# Substitutions in a minibinder against thymidylate kinase

The target is thymidylate kinase from Alicyclobacillaceae.

Target sequence: MSGRGWFITFEGIDGAGKSTQVDRMCERLRESSVRVTRTREPGGTPIGDRIRGLLLDPASSMHLVTEAYLYAASRAEHVRSVIRPGLADGALVISDRFVEASMAYQAEGELTVGRIAKLNEIALDGLEPDLTILIDLPVVRARERLMRTGNAADRLERRDDLYFERVRGRLLQIAAAHPNRVFVFDGEMDPAELHEAIWRQVKTRVGIIREER

Starting binder sequence: SAAEEEAEAEELFRQMRELLDAGEELDSGNPASDLDREAQVLRYQIGQLGVRFNTAVNKRQAGDTSSAVRAEIQYLHDEIMALIARYREVMAAR

Predicted structure:
Amino acid sequence: MSGRGWFITFEGIDGAGKSTQVDRMCERLRESSVRVTRTREPGGTPIGDRIRGLLLDPASSMHLVTEAYLYAASRAEHVRSVIRPGLADGALVISDRFVEASMAYQAEGELTVGRIAKLNEIALDGLEPDLTILIDLPVVRARERLMRTGNAADRLERRDDLYFERVRGRLLQIAAAHPNRVFVFDGEMDPAELHEAIWRQVKTRVGIIREER
Amino acid sequence: SAAEEEAEAEELFRQMRELLDAGEELDSGNPASDLDREAQVLRYQIGQLGVRFNTAVNKRQAGDTSSAVRAEIQYLHDEIMALIARYREVMAAR
């Protein structure tokens, strides 16, 4: 093991194309002989996957504060049991969602982005992504894509369009506030072209360190 | 100089971050008034232009010395500063 690990996250509203781009990225990294740990939130650990079941089940009913704590609990285990060990082993860890998703989705009512960040301090254990890929897509377009899949909406996907406009807005605001870490990509681009744009950004970040700059 | 350009961009990002952090509750629900709605729209616009500004700055830092990128950076800087000024006026009126 000759180098440090790298932590890369993908963010975006449901339907923005995150899973497709994560798949393409992981395939290409492995073809380039890069050791990749692929994971996701909520979940990524046995206990986190059970928490994910509670969070996404349409039959679940919970206050928003409880929801925020469940995401944080899943994240606390994920950081300690998957992400940090992968980084220590020199892997490139790719997570589909991280704390920014909670800042975007749970920052409602009495919970602000700042309160979500504070709630997650212990869960994060000082961990920050080296690079965050935000795939941005207008809410109407994301909804059209989700309807074409025919999949039943999970508990969060049932919320109204005004909610998702606020989620998208908070993601864009997070990106604007973290210009050296969070990079925004147009989710309306052709998937192959979008992958190439994302690949260039990832290669620049990872290649710089692998080339010992 | 490149150092002066980088410092100017960092200062604008700092101002955007402080401004967006200070009014987070405006983004956590539907607006309660016309002034709150205007503030929320301005925060959204600052986020969108901030992302464009970052993209242009990254191109410049990666070696793109074109007049088009330089003009985009200047245009977005000026537009974001104007939005920040309007936002401060709206917040003062609330």

None of these binders has been made or tested, and all structures and effects on binding are predictions.

## The end of helix 1 and the adjoining loop

What does E24→Y do at the end of the binder's helix 1, where glutamate rests against target T112 and V113 and hydrogen-bonds to the G114 backbone?

Computed binding goes up sharply, and this variant becomes the template, the best design so far and the basis for the next trial. Y24 lies against target M103 and V113, and its backbone hydrogen-bonds with those of V113 and G114. An aromatic ring probably suits these nonpolar side chains better than a carboxylate does.

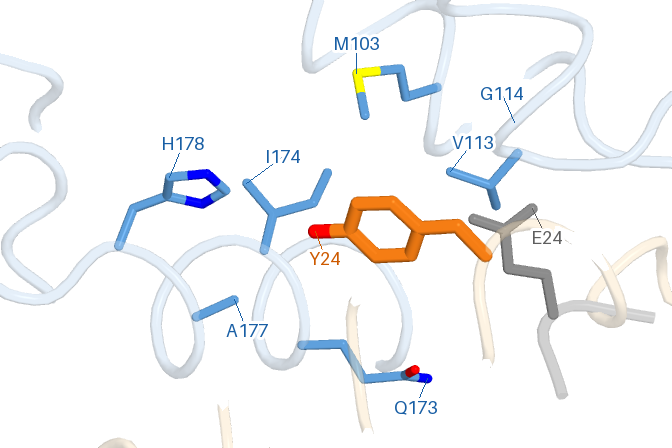
E24→Y near target M103, V113 and G114, with the old side chain gray, the new one orange and target residues blue. Only one of the repeated predictions is pictured each time, with dashes for its possible hydrogen bonds; only those that persist from model to model count as bonds in the text.

How does G29→W fare in the binder's loop, where glycine only grazes target A107, E108, R166 and R170?

It is expected to hurt. The tryptophan meets target E108, G109 and R166, but binder D27 loses its contacts with target V113 and its salt bridge to R170. Fitting a large ring in place of flexible glycine may distort the loop.

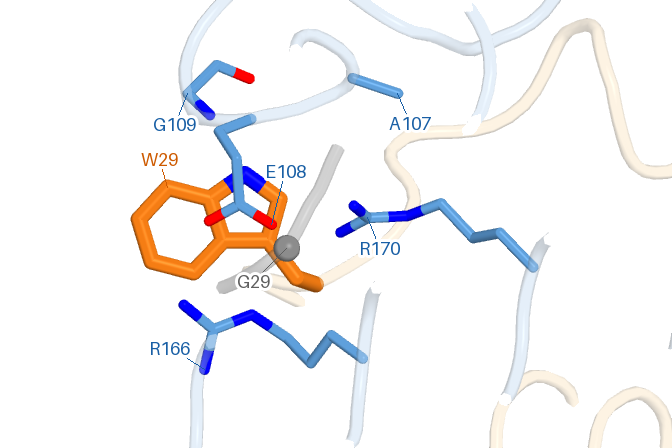
G29→W beside target E108, G109 and R166.

## The helices facing the target

Binder V51, in helix 2, sits against target L172, A176 and V184. What follows from V51→L?

The predicted loss is large. The variant cannot be placed reliably on the target, so its contacts are unknown. Leucine is also hydrophobic but reaches farther, which suggests that this patch has little spare room.

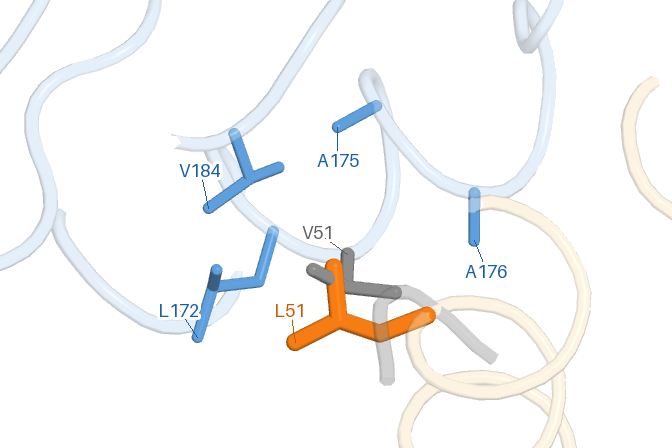
V51→L among target L172, A175, A176 and V184.

What about D21→E, lengthening a helix 1 aspartate that just brushes target A177 and H178?

This is expected to help, and E21 joins the template. It hydrogen-bonds to target H178, while binder R17 gains contact with target A177 and binder N54 bonds to the target's P179 backbone. The longer reach plausibly allows the bond to histidine, though the gain could also come from the adjustments around it.

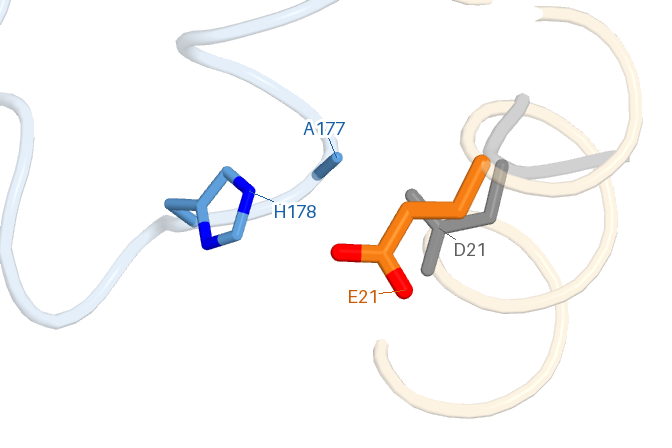
D21→E next to target A177 and H178.

Does R43→T matter, at a helix 2 arginine that hardly meets target Q173?

Computed binding stays about level, and the template keeps arginine. T43 hydrogen-bonds to target Q173 and binder Y44 gains contact with target R166 and R170, but binder E21 loses its bond to target H178. These changes may offset one another, or each may count for little.

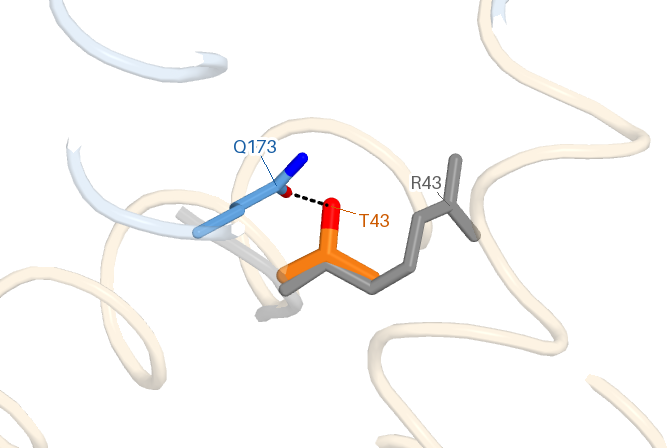
R43→T beside target Q173.

## The loop between the helices

Binder D27 lies against target V113 and R170, with a backbone hydrogen bond to the first and a salt bridge to the second, while binder R43 skims target Q173. What happens with D27→R/R43→K?

Computed binding falls steeply. The binder shifts on the target, leaving R27 in faint contact with target G109, although K43 now touches and hydrogen-bonds to target Q173. A positive charge near target R170 is a likely cause, but this trial cannot separate the substitutions.

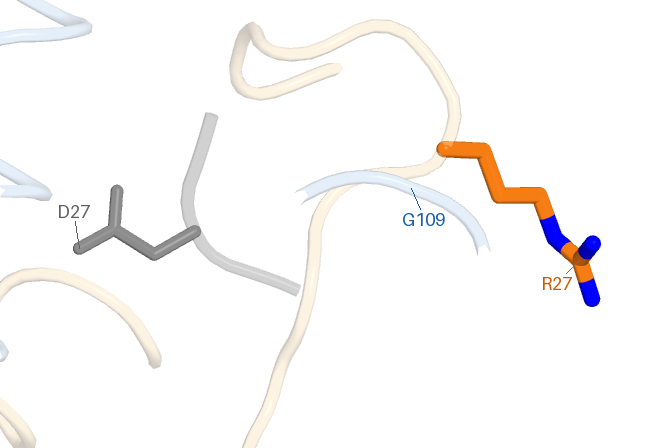
D27→R near target G109, with the old binder laid onto the new pose.

What comes of S28→Y, replacing a loop serine that hydrogen-bonds with the backbone of target G109 and leans on T112?

It brings a large predicted loss. Y28 only grazes target A107 and G109, and the backbone bond between binder D27 and target V113 disappears too. The ring is probably too bulky to let the binder's loop lie close to the target's.

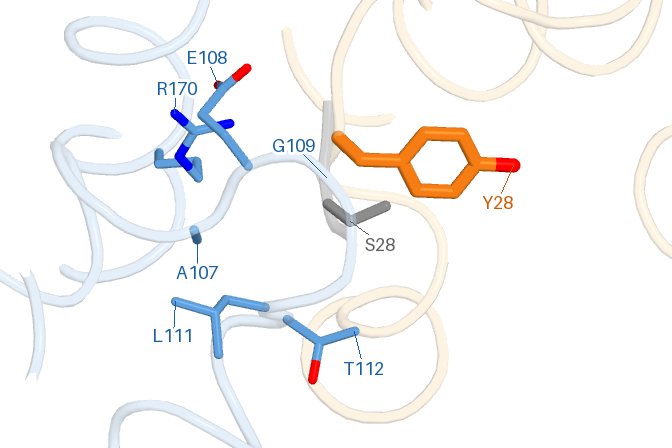
S28→Y near target A107, G109 and T112.

And S28→R/I46→Y, which changes that same serine along with a helix 2 isoleucine in slight contact with target A176?

The pair is expected to hurt badly. No dependable model of the complex emerges, so there are no new contacts to read. Arginine may crowd the loop as tyrosine seems to, but Y46 could also be responsible.

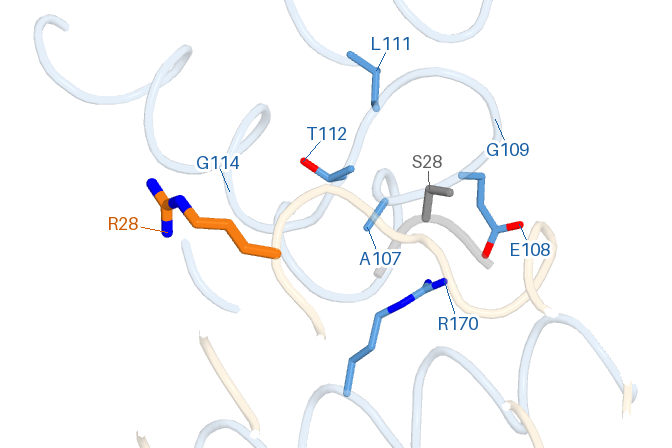
S28→R near target E108, G109 and T112, with the variant laid onto the earlier design's pose.

How does D27→I compare with the aspartate, which engages target V113 and pairs with R170?

Computed binding goes far down. I27 scarcely reaches target G109 and T112, and neighboring binder S28 loses its hold on both. As arginine also appears in a poor variant, aspartate may suit this spot through both its negative charge and the loop shape it permits.

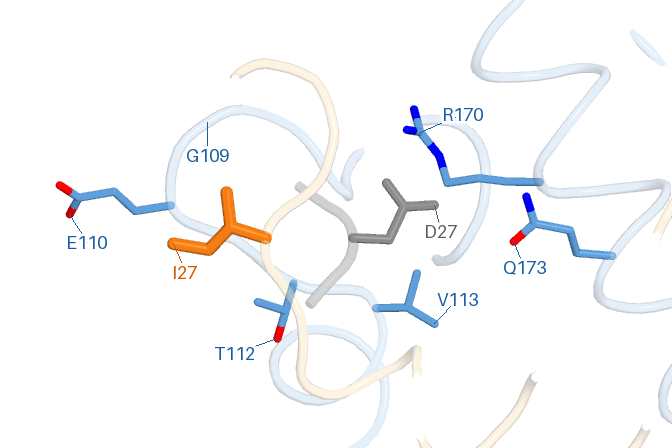
D27→I among target G109, T112, V113 and R170.

## Along helix 1

What is the effect of E25→Q, at a binder glutamate on the fringe of target T112 and G114?

The prediction is essentially unchanged, and the template stays as it is. Glutamine is just as peripheral, so the charge here seems to matter little.

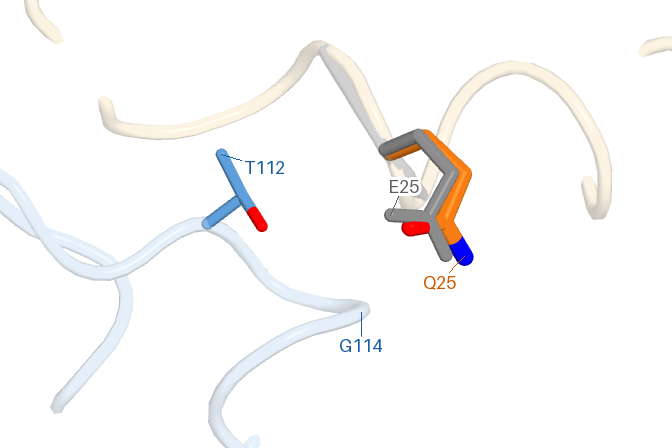
E25→Q near target T112 and G114.

Binder F13 rests on target P179. What does F13→L change?

There is no clear predicted gain or loss, and leucine is not kept. L13 still covers target P179, while binder N54 moves its hydrogen bond from that residue's backbone to that of target A176. The contact with proline apparently needs no aromatic ring.

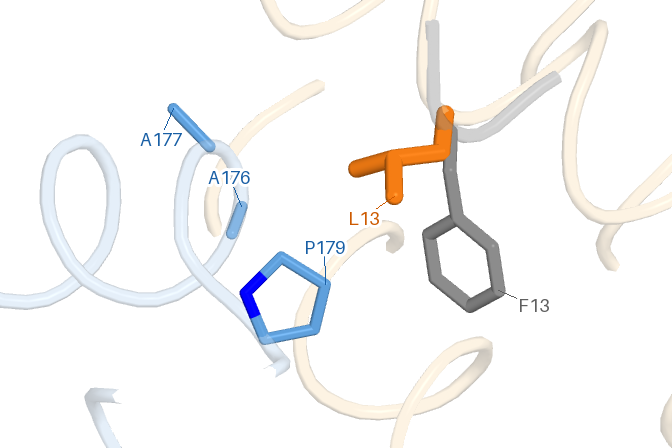
F13→L beside target A176, A177 and P179.

What if F13→Q/R17→K replaces both the phenylalanine on target P179 and the arginine lying against target A177?

The result is a predicted gain, and both substitutions enter the template. Q13 and K17 keep those contacts, and K17 adds a hydrogen bond to target H178. The backbone of binder Y24 bonds to target T112, and binder V51 gains target A175 and A176, although binder D27 draws away from target V113 and R170. Better seating of the helices may outweigh a looser loop, but neither substitution can be credited alone.

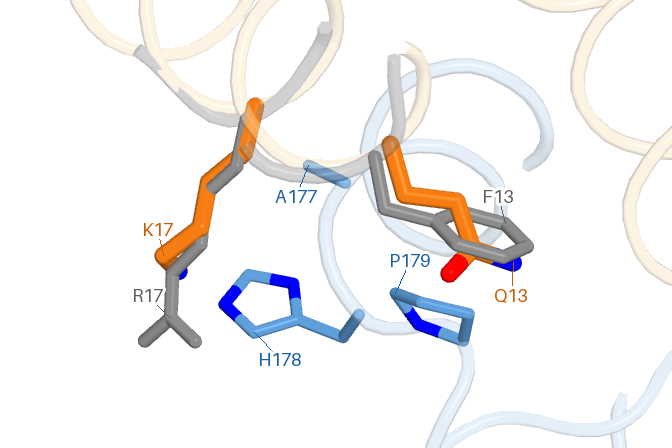
F13→Q/R17→K along target A177, H178 and P179.

## Around target T112

In this template, binder S28 only skirts the target loop around G109 and T112. How does S28→T do?

Computed binding holds steady, so serine stays. T28 makes a backbone hydrogen bond with target G109 and touches T112, and binder D27 regains its bonds to target V113 and R170. However, binder K17 and Y24 lose their bonds to target H178 and T112, respectively. Threonine is probably small enough to fit where tyrosine and arginine seem not to be.

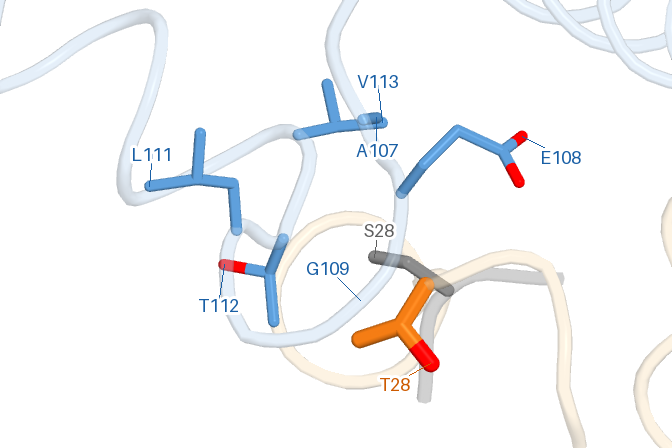
S28→T near target G109, T112 and V113.

What does a charge reversal, E25→K, do at the binder glutamate that lightly brushes target T112 and G114?

It is expected neither to help nor to hurt, and is not carried forward. K25 remains at the edge of target T112, while the binder's loop regains some bonds and binder Y24 loses its bond to T112. With acidic, neutral and basic residues faring alike, this side chain probably faces mostly solvent.

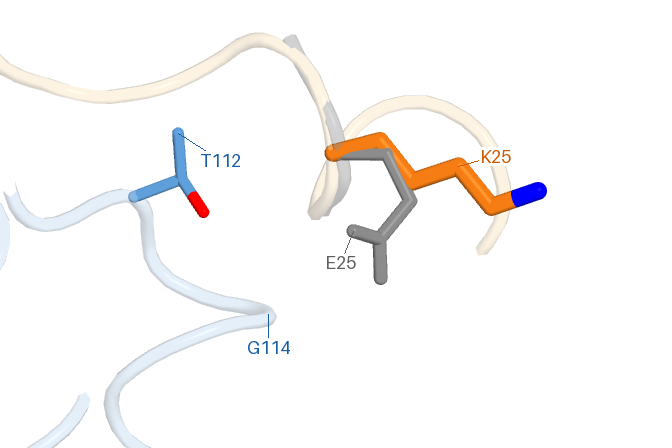
E25→K near target T112 and G114.

Does L26→I make a difference, at a binder loop leucine with only a glancing contact to target T112?

Predicted binding hardly moves, and leucine remains. Isoleucine makes the same marginal contact, so the target likely has little opportunity to distinguish the two shapes.

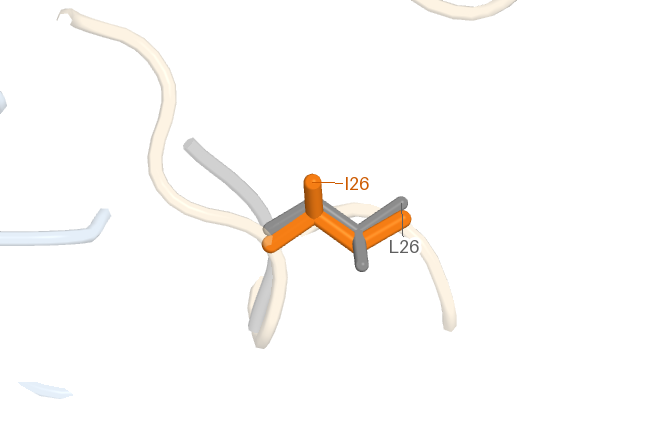
L26→I, with no target residue close enough to be drawn.

## Around target H178 and P179

Binder N54, in helix 2, hydrogen-bonds to the backbone of target A176 and sits against P179. What results from N54→Y?

Computed binding goes down. Y54 lies on target A176 and P179 without the hydrogen bond, and binder K17 loses target A177 and H178, even as binder D27 recovers contacts. A compact amide seems to suit this exposed backbone better than a ring, which may also displace helix 1.

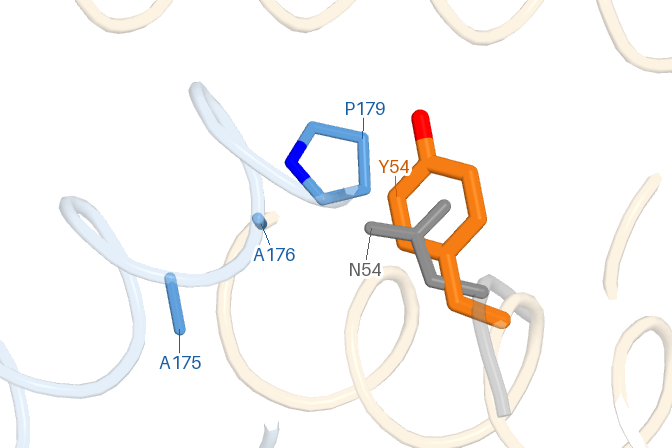
N54→Y beside target A175, A176 and P179.

What happens when E21→T shortens the binder glutamate that hydrogen-bonds to target H178?

Computed binding is about the same, and the template keeps glutamate. T21 only brushes target A177 and H178, and binder K17 also loses its bond to that histidine, while binder D27 re-engages target V113 and R170. The loop may compensate, and the bonds to H178 appear dispensable.

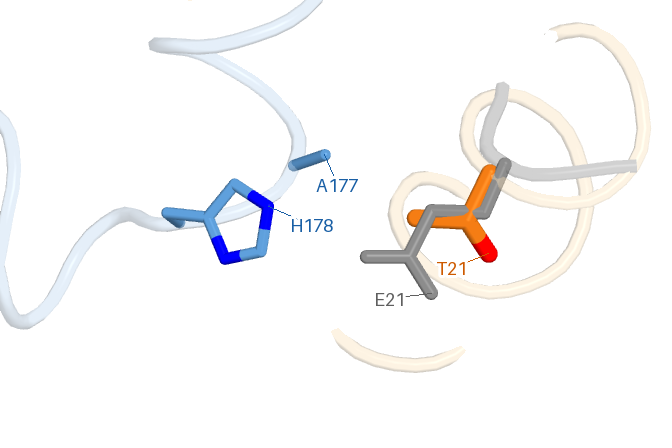
E21→T next to target A177 and H178.

## The interface as a whole

The best design of the series carries F13→Q/R17→K/D21→E/E24→Y. Its computed binding is far above that of the start, and its interface is modelled with confidence.

Its sequence: SAAEEEAEAEELQRQMKELLEAGYELDSGNPASDLDREAQVLRYQIGQLGVRFNTAVNKRQAGDTSSAVRAEIQYLHDEIMALIARYREVMAAR

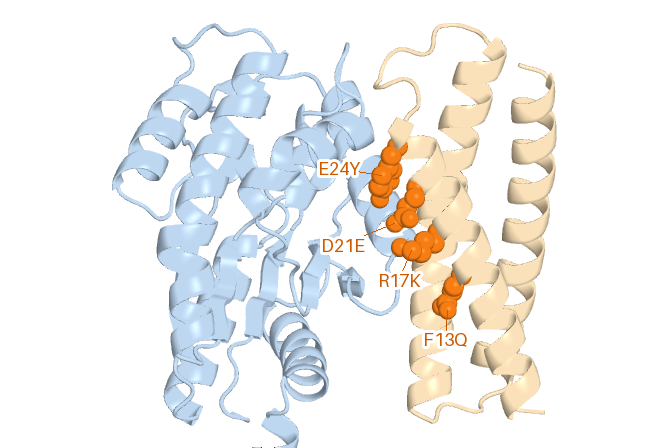
The whole final complex, with the target pale blue, the binder pale orange and side chains that differ from the start as orange spheres.

The predictions favor a binder that covers two nonpolar patches. Tyrosine at binder position 24 lies on target M103 and V113 and gives the largest predicted gain. Compact valine at 51 fits against target L172, A175, A176 and V184, where even leucine is heavily disfavored. Binder L20 and Y44 also line the target helix around Q173, though neither is varied.

Around target A176 to P179, the predictions favor polar partners: asparagine at binder position 54 to bond with the backbone, Q13 together with K17, and glutamate over aspartate at 21, where threonine does about as well as glutamate.

In the binder's loop they favor aspartate at 27 and a small serine or threonine at 28, even though these contacts come and go among similarly ranked designs. Positions 25 and 26 tolerate the substitutions tried. The choices to avoid are bulky side chains at 28, 29 and 54, a longer one at 51, and isoleucine or probably arginine at 27.